The target was a thioredoxin family protein from Alkalibacillus, and the starting design was a 118-residue nanobody, numbered here sequentially along its chain.

Target sequence: MSQTETLQSIEEVRAFVAENDHALLFISSQGCSVCSALWPRIQDELETYDNIALGYVDVDEVKEVSGEYLVFTAPITLVFQNQKEVMREDRFIRIEAFSEKMDLMLT

Starting nanobody sequence: QVQLQESGGGLVQAGGSLRLSCAASGTKISYYDAGWYRQAPGKERELVAGIDVYGGTNYADSVKSRFTISRDNAKNTVYLQMNSLKPEDTAVYYCAATRTGFGPKGYWGQGTQVTVSS

The two are predicted to dock like this:
């Protein structure tokens, strides 16, 4: 089962990325209906893996992520492998294609 | 291979205007989400304005209605029009770009100084 965290500071975000060999950050914003719809789908797609951590960040609460990870809009899904960003998807993410890429990375 | 070069900074009196340019080379800027960040001495770098590949824009509250981001794909350039400048807008302004998918994460320009005097 993937582990999910809500991250509430830039220090928590940095630690989350540093401490996990595979990490996903979902960057949301307040009032974002697309974010509210997409986040559960991302979680569902990755639920069965036990080697990836999932982190949720509200950019309005943790504004430093914008500069740290070049986040201009929400939602943005970032995937890290060994502390390096290897994939980035915006609100037009194709869930089937995303899931195939994640399966190749995690298995 | 991708490079971003800012220009247009300088000294301006409060209430004045400047237009910053971010010229891209080694790629087409139309493939990227782009943005302008600023950093004043002793402060964290903050996003000022962003523009996505679909033309959607986003602005920091402190600059809304005064600043406008735009992109001219024919000139491979992103602009920041800054009107009604205030001393608190004084900072180094950086252009940045990123795109979806695998591969390179993002690119930064070298920065251009904007100084607003009263």
């Amino acid at each position: 089962m993937s582990q999910t965290e809500t991250l509430q500071s830039i220090e928590e975000v940095r630690a989350f990325v540093a401490e996990n060999d595979h990490a996903l950050l979902f960057i949301s914003s307040q009032g974002c209906s697309v974010c509210s719809a997409l986040w559960p789908r991302i979680q569902d797609e990755l639920e069965t893996y036990d080697n990836i951590a999932l982190g949720y960040v509200d950019v309005d609460e943790v504004k430093e992520v914008s500069g740290e990870y070049l986040v201009f809009t929400a939602p943005i899904t970032l995937v890290f492998q060994n502390q390096k960003e290897v994939m980035r998807e915006d609100r037009f993410i194709r869930i089937e294609a995303f899931s195939e890429k994640m399966d190749l990375m995690l298995t | 291979q991708v490079q971003l070069q800012e220009s247009g900074g300088g000294l301006v009196q409060a209430g004045g205007s400047l237009r910053l340019s971010c010229a891209a080379s080694g790629t087409k800027i139309s493939y990227y989400d782009a943005g302008w960040y600023r950093q004043a001495p002793g402060k964290e770098r903050e996003l000022v304005a962003g523009i996505d590949v679909y033309g959607g824009t986003n602005y920091a509250d402190s600059v809304k209605s005064r600043f406008t981001i735009s992109r001219d794909n024919a000139k491979n350039t992103v602009y920041l029009q800054m009107n009604s400048l205030k001393p608190e807008d004084t900072a180094v302004y950086y252009c940045a770009a990123t795109r979806t998918g695998f591969g390179p994460k993002g690119y930064w320009g070298q920065g251009t100084q904007v100084t607003v005097s009263s």

All structures and binding outcomes were predictions from modeled complexes, and none was measured.

The nanobody sat across a target helix, a strand and two loops. Its Asp33 in CDR1, framework residues Tyr37 and Leu47, and Thr98 in CDR3 gathered around the target's loop residue Phe72. Tyr37 also hydrogen-bonded to the backbone of the target's helical Ser66, and framework Trp108 rested on the target's Leu70. In CDR2, Asp52, Tyr54 and Asn58 made polar contacts with the target's Arg91, Asp90 and Phe72 backbone, respectively. CDR3 ran alongside the target strand from Glu85 to Glu89.

## Mutant 1: Gly103

On the matter of changing glycine 103 to asparagine, predicted binding improved over the starting design. This CDR3 glycine had only grazed the target's Val86, whereas the asparagine formed a backbone-to-backbone hydrogen bond with it. The binder's Pro104 also settled against the target's Arg88, although Thr98 lost its hydrogen bond to that arginine and Phe102 left the target's Met87. Asparagine may have favored a loop shape that paired better with the strand. This mutant became the current lead.

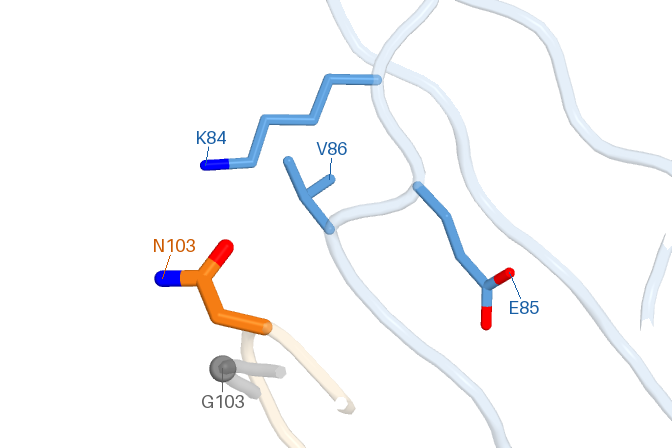
Glycine 103 (gray) to asparagine (orange), with the target's Lys84, Glu85 and Val86 in blue. Only one of the repeated predictions is pictured each time, with dashes for its possible hydrogen bonds; the text goes by what most predictions agree on, which may be fewer bonds.

## Mutant 2: Pro104

Introducing a change of proline 104 to serine left predicted affinity about the same. The CDR3 proline had lain along target residues Glu85 through Arg88, while serine only brushed Arg88. That packing apparently contributed little on balance. The current lead kept its proline.

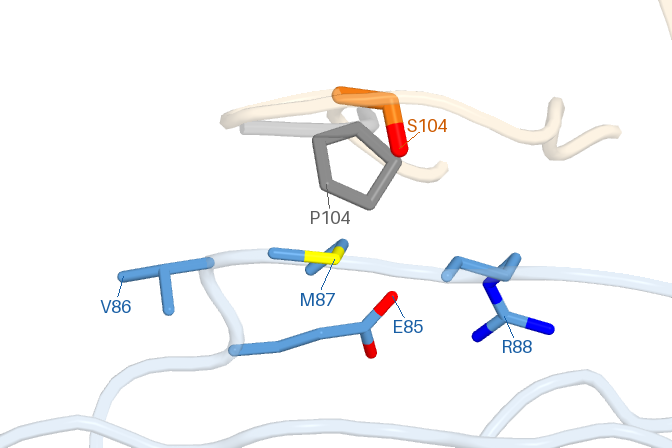
Proline 104 to serine, beside the target's Glu85, Val86, Met87 and Arg88.

## Mutant 3: Tyr54 and Tyr107

Next to the current lead, the mutant changing tyrosine 54 to leucine and tyrosine 107 to leucine was predicted to bind worse. In CDR2, Leu54 still met the target's Phe92, now joined by the binder's Val53, but could not hydrogen-bond to the target's Asp90. In CDR3, position 107 lost its faint contact with the target's Leu70. Either change could have been responsible, and neither was kept.

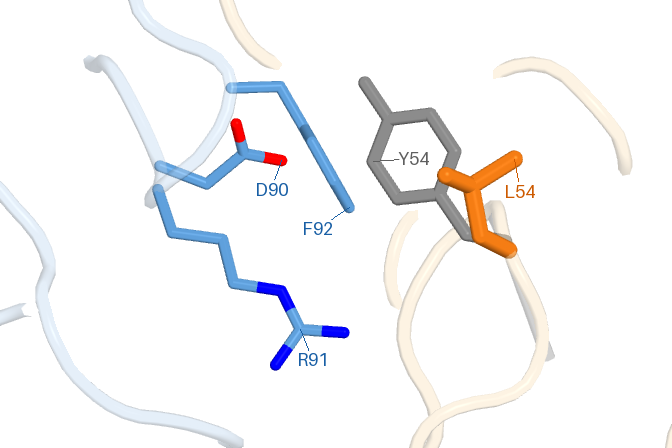
Tyrosine 54 to leucine, near the target's Asp90, Arg91 and Phe92.

## Mutant 4: Ala34

There was reason to expect that changing alanine 34 to isoleucine would make binding neither stronger nor weaker. Both CDR1 residues made only glancing contact with the target's Phe72, so the extra hydrophobic bulk added no real packing. The binder's Thr98 regained its hydrogen bond to the target's Arg88 without evident benefit. The current lead stood.

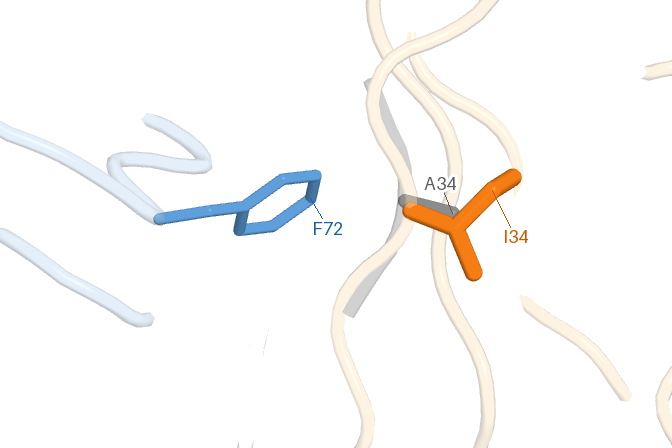
Alanine 34 to isoleucine, near the target's Phe72.

## Mutant 5: Asp33 and Thr100

With aspartate 33 changed to tryptophan and threonine 100 to tyrosine, predicted binding suffered badly. Trp33 kept contact with the target's Phe72, added Thr73 and removed a negative charge near the target's Asp90. In CDR3, Tyr100 still lay against the target's Arg88, Glu89 and Asp90 and also reached Ile76. These added contacts did not explain the decline, though one or both rings may have been too bulky for the interface to seat well. Both changes were dropped.

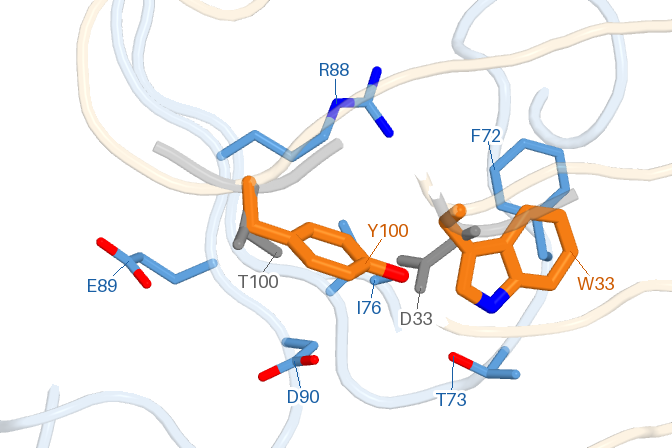
Aspartate 33 to tryptophan and threonine 100 to tyrosine, with the target's Phe72, Thr73, Ile76 and Arg88 through Asp90.

## Mutant 6: Asn58 and Gly101

Changing asparagine 58 to glutamine and glycine 101 to glutamine lowered predicted affinity sharply. Asn58 had hydrogen-bonded to the backbone of the target's Phe72, while the longer glutamine merely leaned on Phe72 and Thr73. In CDR3, Gln101 lost the glycine's backbone hydrogen bond to the target's Arg88 and only skimmed the strand. Either lost bond could have mattered, and the current lead was retained.

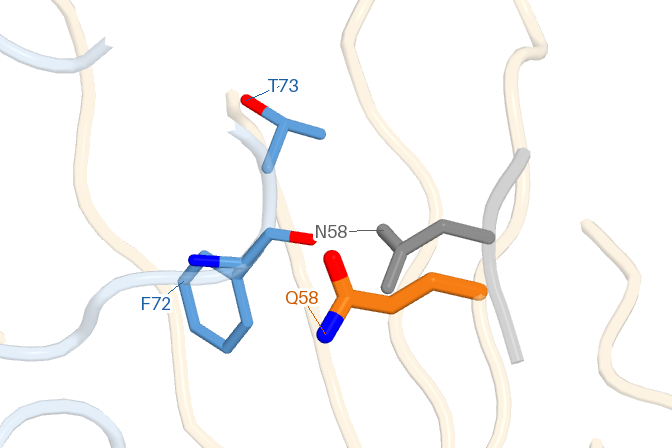
Asparagine 58 to glutamine, beside the target's Phe72 and Thr73.

## Mutant 7: Tyr54

Compared with the current lead, the tyrosine 54 to phenylalanine mutant bound worse in the prediction. The ring stayed against the target's Phe92, but without a hydroxyl it made no hydrogen bond to the target's Asp90. Together with the earlier leucine, this suggested that a purely hydrophobic side chain suited this partly charged loop less well than one carrying a polar group. Tyrosine stayed.

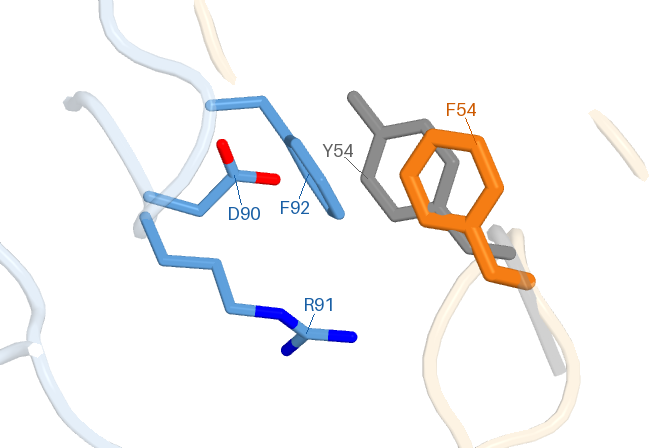
Tyrosine 54 to phenylalanine, near the target's Asp90, Arg91 and Phe92.

## Mutant 8: Pro104

Changing proline 104 to glutamine was expected to leave binding strength about where it was. Glutamine had no lasting contact with the target strand that proline had covered. Elsewhere, the binder's Tyr54 gained packing against the target's Asp90, and Phe102 against the target's Val86. As with serine, the proline's contacts seemed dispensable, but the current lead was not displaced.

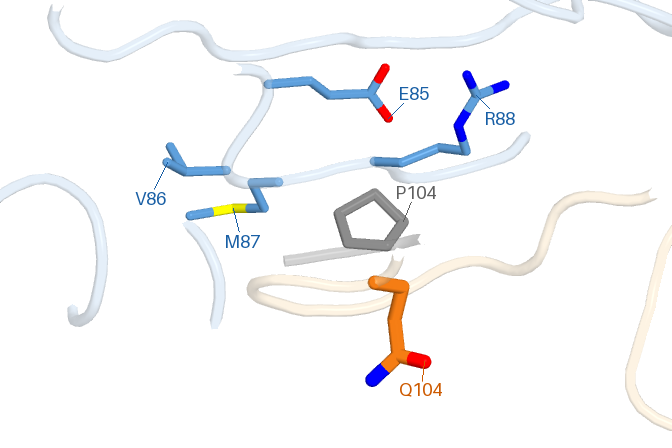
Proline 104 to glutamine, with the target's Glu85 through Arg88.

## Mutant 9: Gly101

As for changing glycine 101 to aspartate, predicted binding suffered. The backbone hydrogen bond to the target's Arg88 survived, so the contacts offered no direct explanation. Glycine allows backbone angles and close approaches that other residues find costly, and CDR3 may have relied on that here. The change was not kept.

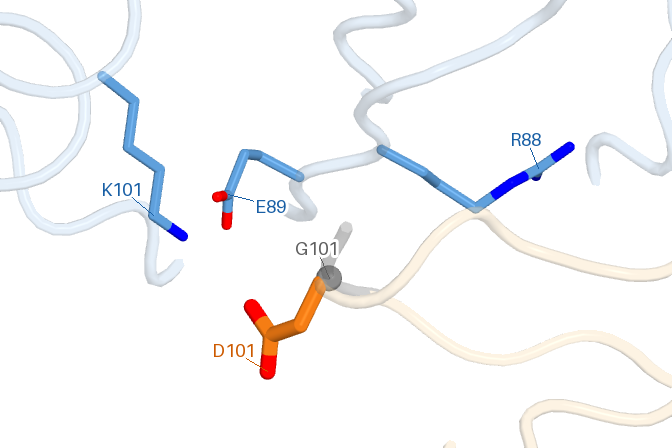
Glycine 101 to aspartate, near the target's Arg88, Glu89 and Lys101.

## Mutant 10: Thr98

Introducing a change of threonine 98 to glutamate lowered predicted affinity. Threonine had nestled among the target's Leu70, Phe72 and Arg88. Glutamate formed a salt bridge with Arg88, but lost Phe72 and came close to the target's negatively charged Glu85. A long, charged side chain probably fitted this partly hydrophobic spot poorly enough to outweigh the salt bridge. Threonine was retained.

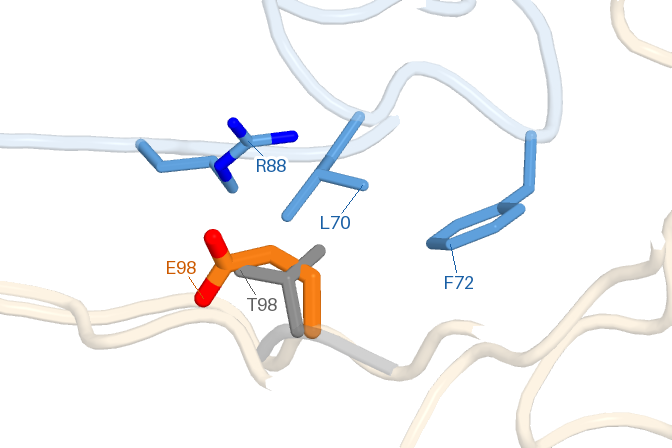
Threonine 98 to glutamate, among the target's Leu70, Phe72 and Arg88.

## Mutant 11: Gly101

Next to the current lead, the glycine 101 to serine mutant was predicted to bind far worse. The backbone bond to the target's Arg88 again persisted, and the binder's framework Glu44 now pressed against the target's like-charged Glu64. The local contacts did not account for so large a drop. Since small, neutral serine fared badly, as had both larger replacements, the position most likely needed glycine itself, which was kept.

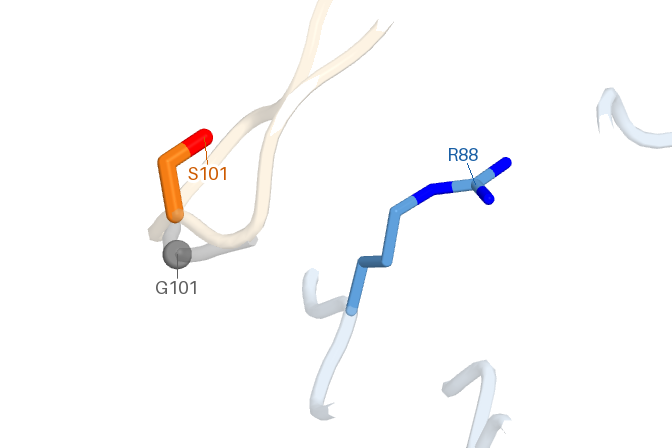
Glycine 101 to serine, beside the target's Arg88.

## Mutant 12: Phe102

There was reason to expect that changing phenylalanine 102 to leucine would strengthen binding. In the current lead, this CDR3 ring made only marginal contact with the target's Val86. Leucine packed against the target's Met87, although the binder's Thr98 lost contact with the target's Phe72. The smaller, branched hydrophobic side chain plausibly fitted the methionine better than a rigid ring. This mutant became the current lead.

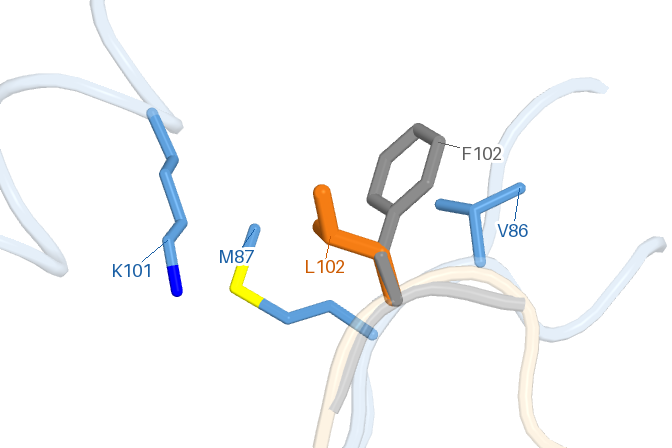
Phenylalanine 102 to leucine, near the target's Val86, Met87 and Lys101.

## Mutant 13: Gly35 and Thr98

When glycine 35 was changed to phenylalanine and threonine 98 to tryptophan, predicted binding suffered severely. Gly35 in CDR1 had lain just within reach of the target's Phe72, and Thr98 had rested on the target's Leu70 and Arg88. The mutant could not be placed reliably on the target, so its contacts were unknown. One or both rings may have crowded the space around Phe72. Neither was carried forward.

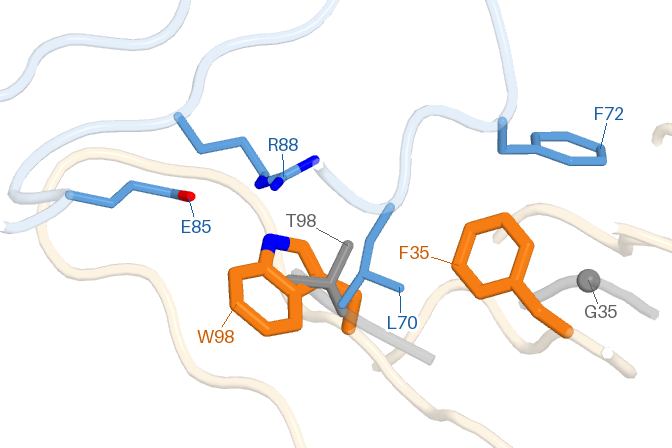
Glycine 35 to phenylalanine and threonine 98 to tryptophan, with the target's Leu70, Phe72, Glu85 and Arg88.

## Mutant 14: Thr100

Introducing a change of threonine 100 to aspartate greatly lowered predicted affinity. Threonine had sat against the target's Arg88, Glu89 and Asp90, but the mutant gave no trustworthy bound arrangement. Repulsion between the new carboxylate and those two acidic target residues was a plausible cause. The current lead stood.

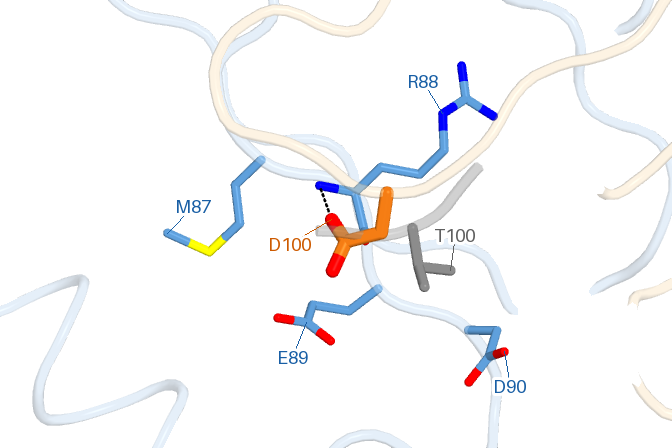
Threonine 100 to aspartate, with the target's Met87, Arg88, Glu89 and Asp90.

## Mutant 15: Tyr54 and Thr100

Relative to the current lead, the mutant changing tyrosine 54 to asparagine and threonine 100 to valine was predicted to bind about equally well. Asn54 kept contact with the target's Phe92 but made no hydrogen bond to Asp90, hinting that polarity mattered more than that particular bond. Valine, uncharged and shaped like threonine, preserved the packing on the target's Arg88, Glu89 and Asp90. The two changes might also have offset each other, and neither was adopted.

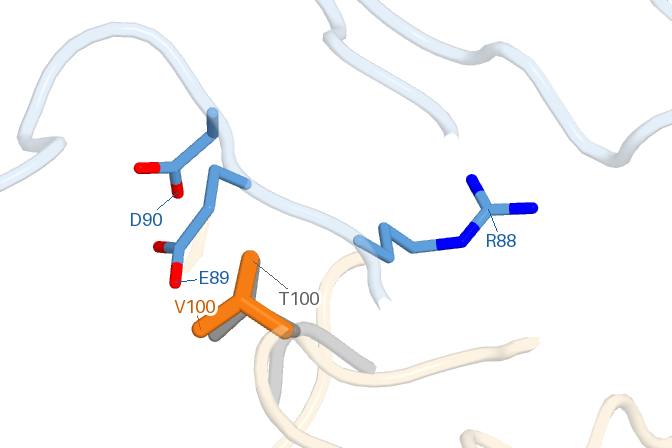
Threonine 100 to valine, against the target's Arg88, Glu89 and Asp90.

## Mutant 16: Ala34 and Gly56

Changing alanine 34 to valine and glycine 56 to leucine was expected to make binding stronger. Val34, like alanine, scarcely reached the target's Phe72. In CDR2, Gly56 had made no consistent contact, whereas leucine lay against the target's Arg91, whose long side chain offers nonpolar surface. The binder's Thr98 also regained contact with Phe72. Leucine's new packing was an appealing explanation, but neither change was tested alone. Both entered the current lead.

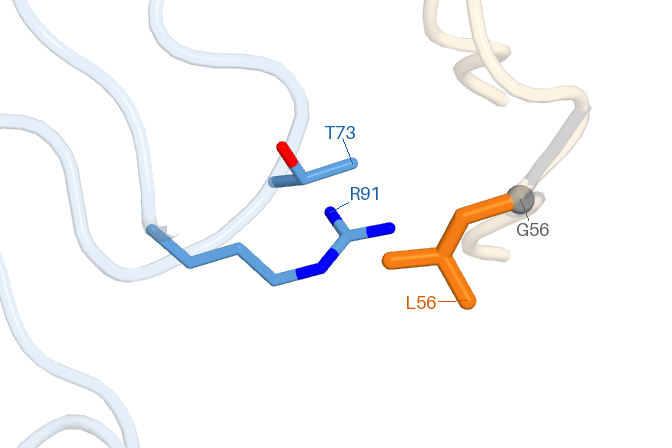
Glycine 56 to leucine, near the target's Thr73 and Arg91.

## The final design

Mutant 16 was the best design overall, with a confidently modeled interface and far better predicted binding than the start. It carried four changes: alanine 34 to valine, glycine 56 to leucine, phenylalanine 102 to leucine and glycine 103 to asparagine.

Final nanobody sequence: QVQLQESGGGLVQAGGSLRLSCAASGTKISYYDVGWYRQAPGKERELVAGIDVYGLTNYADSVKSRFTISRDNAKNTVYLQMNSLKPEDTAVYYCAATRTGLNPKGYWGQGTQVTVSS

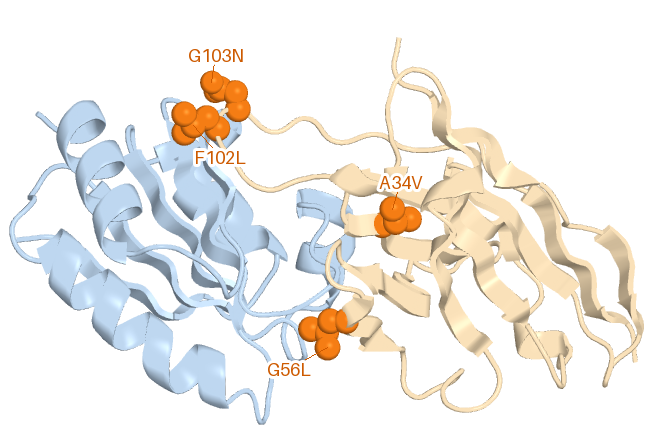
The final complex, with the target in pale blue, the binder in pale orange and side chains that differ from the start as orange spheres.

## What the predictions favored

Along the target strand, the predictions favored a CDR3 that paired backbone to backbone, Gly101 with the target's Arg88 and Asn103 with its Val86. Between them, leucine at binder position 102 suited the target's Met87. Compact, uncharged side chains were favored at 98 and 100, while 104 tolerated serine or glutamine.

The target's Phe72 remained surrounded by the binder's Asp33, Tyr37, Leu47, Ala96 and Thr98, with Asn58 bonding to its backbone. At the target's other loop, the best design paired binder Asp52 and Leu56 with Arg91. Binder position 54 appeared to prefer a polar-tipped side chain against the target's Phe92, although the final model lacked the Asp90 hydrogen bond.

The predictions argued against replacing the binder's Gly101, putting acids at 98 or 100, or making 54 purely hydrophobic. Large aromatic residues at 33, 35, 98 and 100 also looked unfavorable, though they were tried only in pairs. Extra contacts, even a salt bridge, did not by themselves ensure better predicted binding.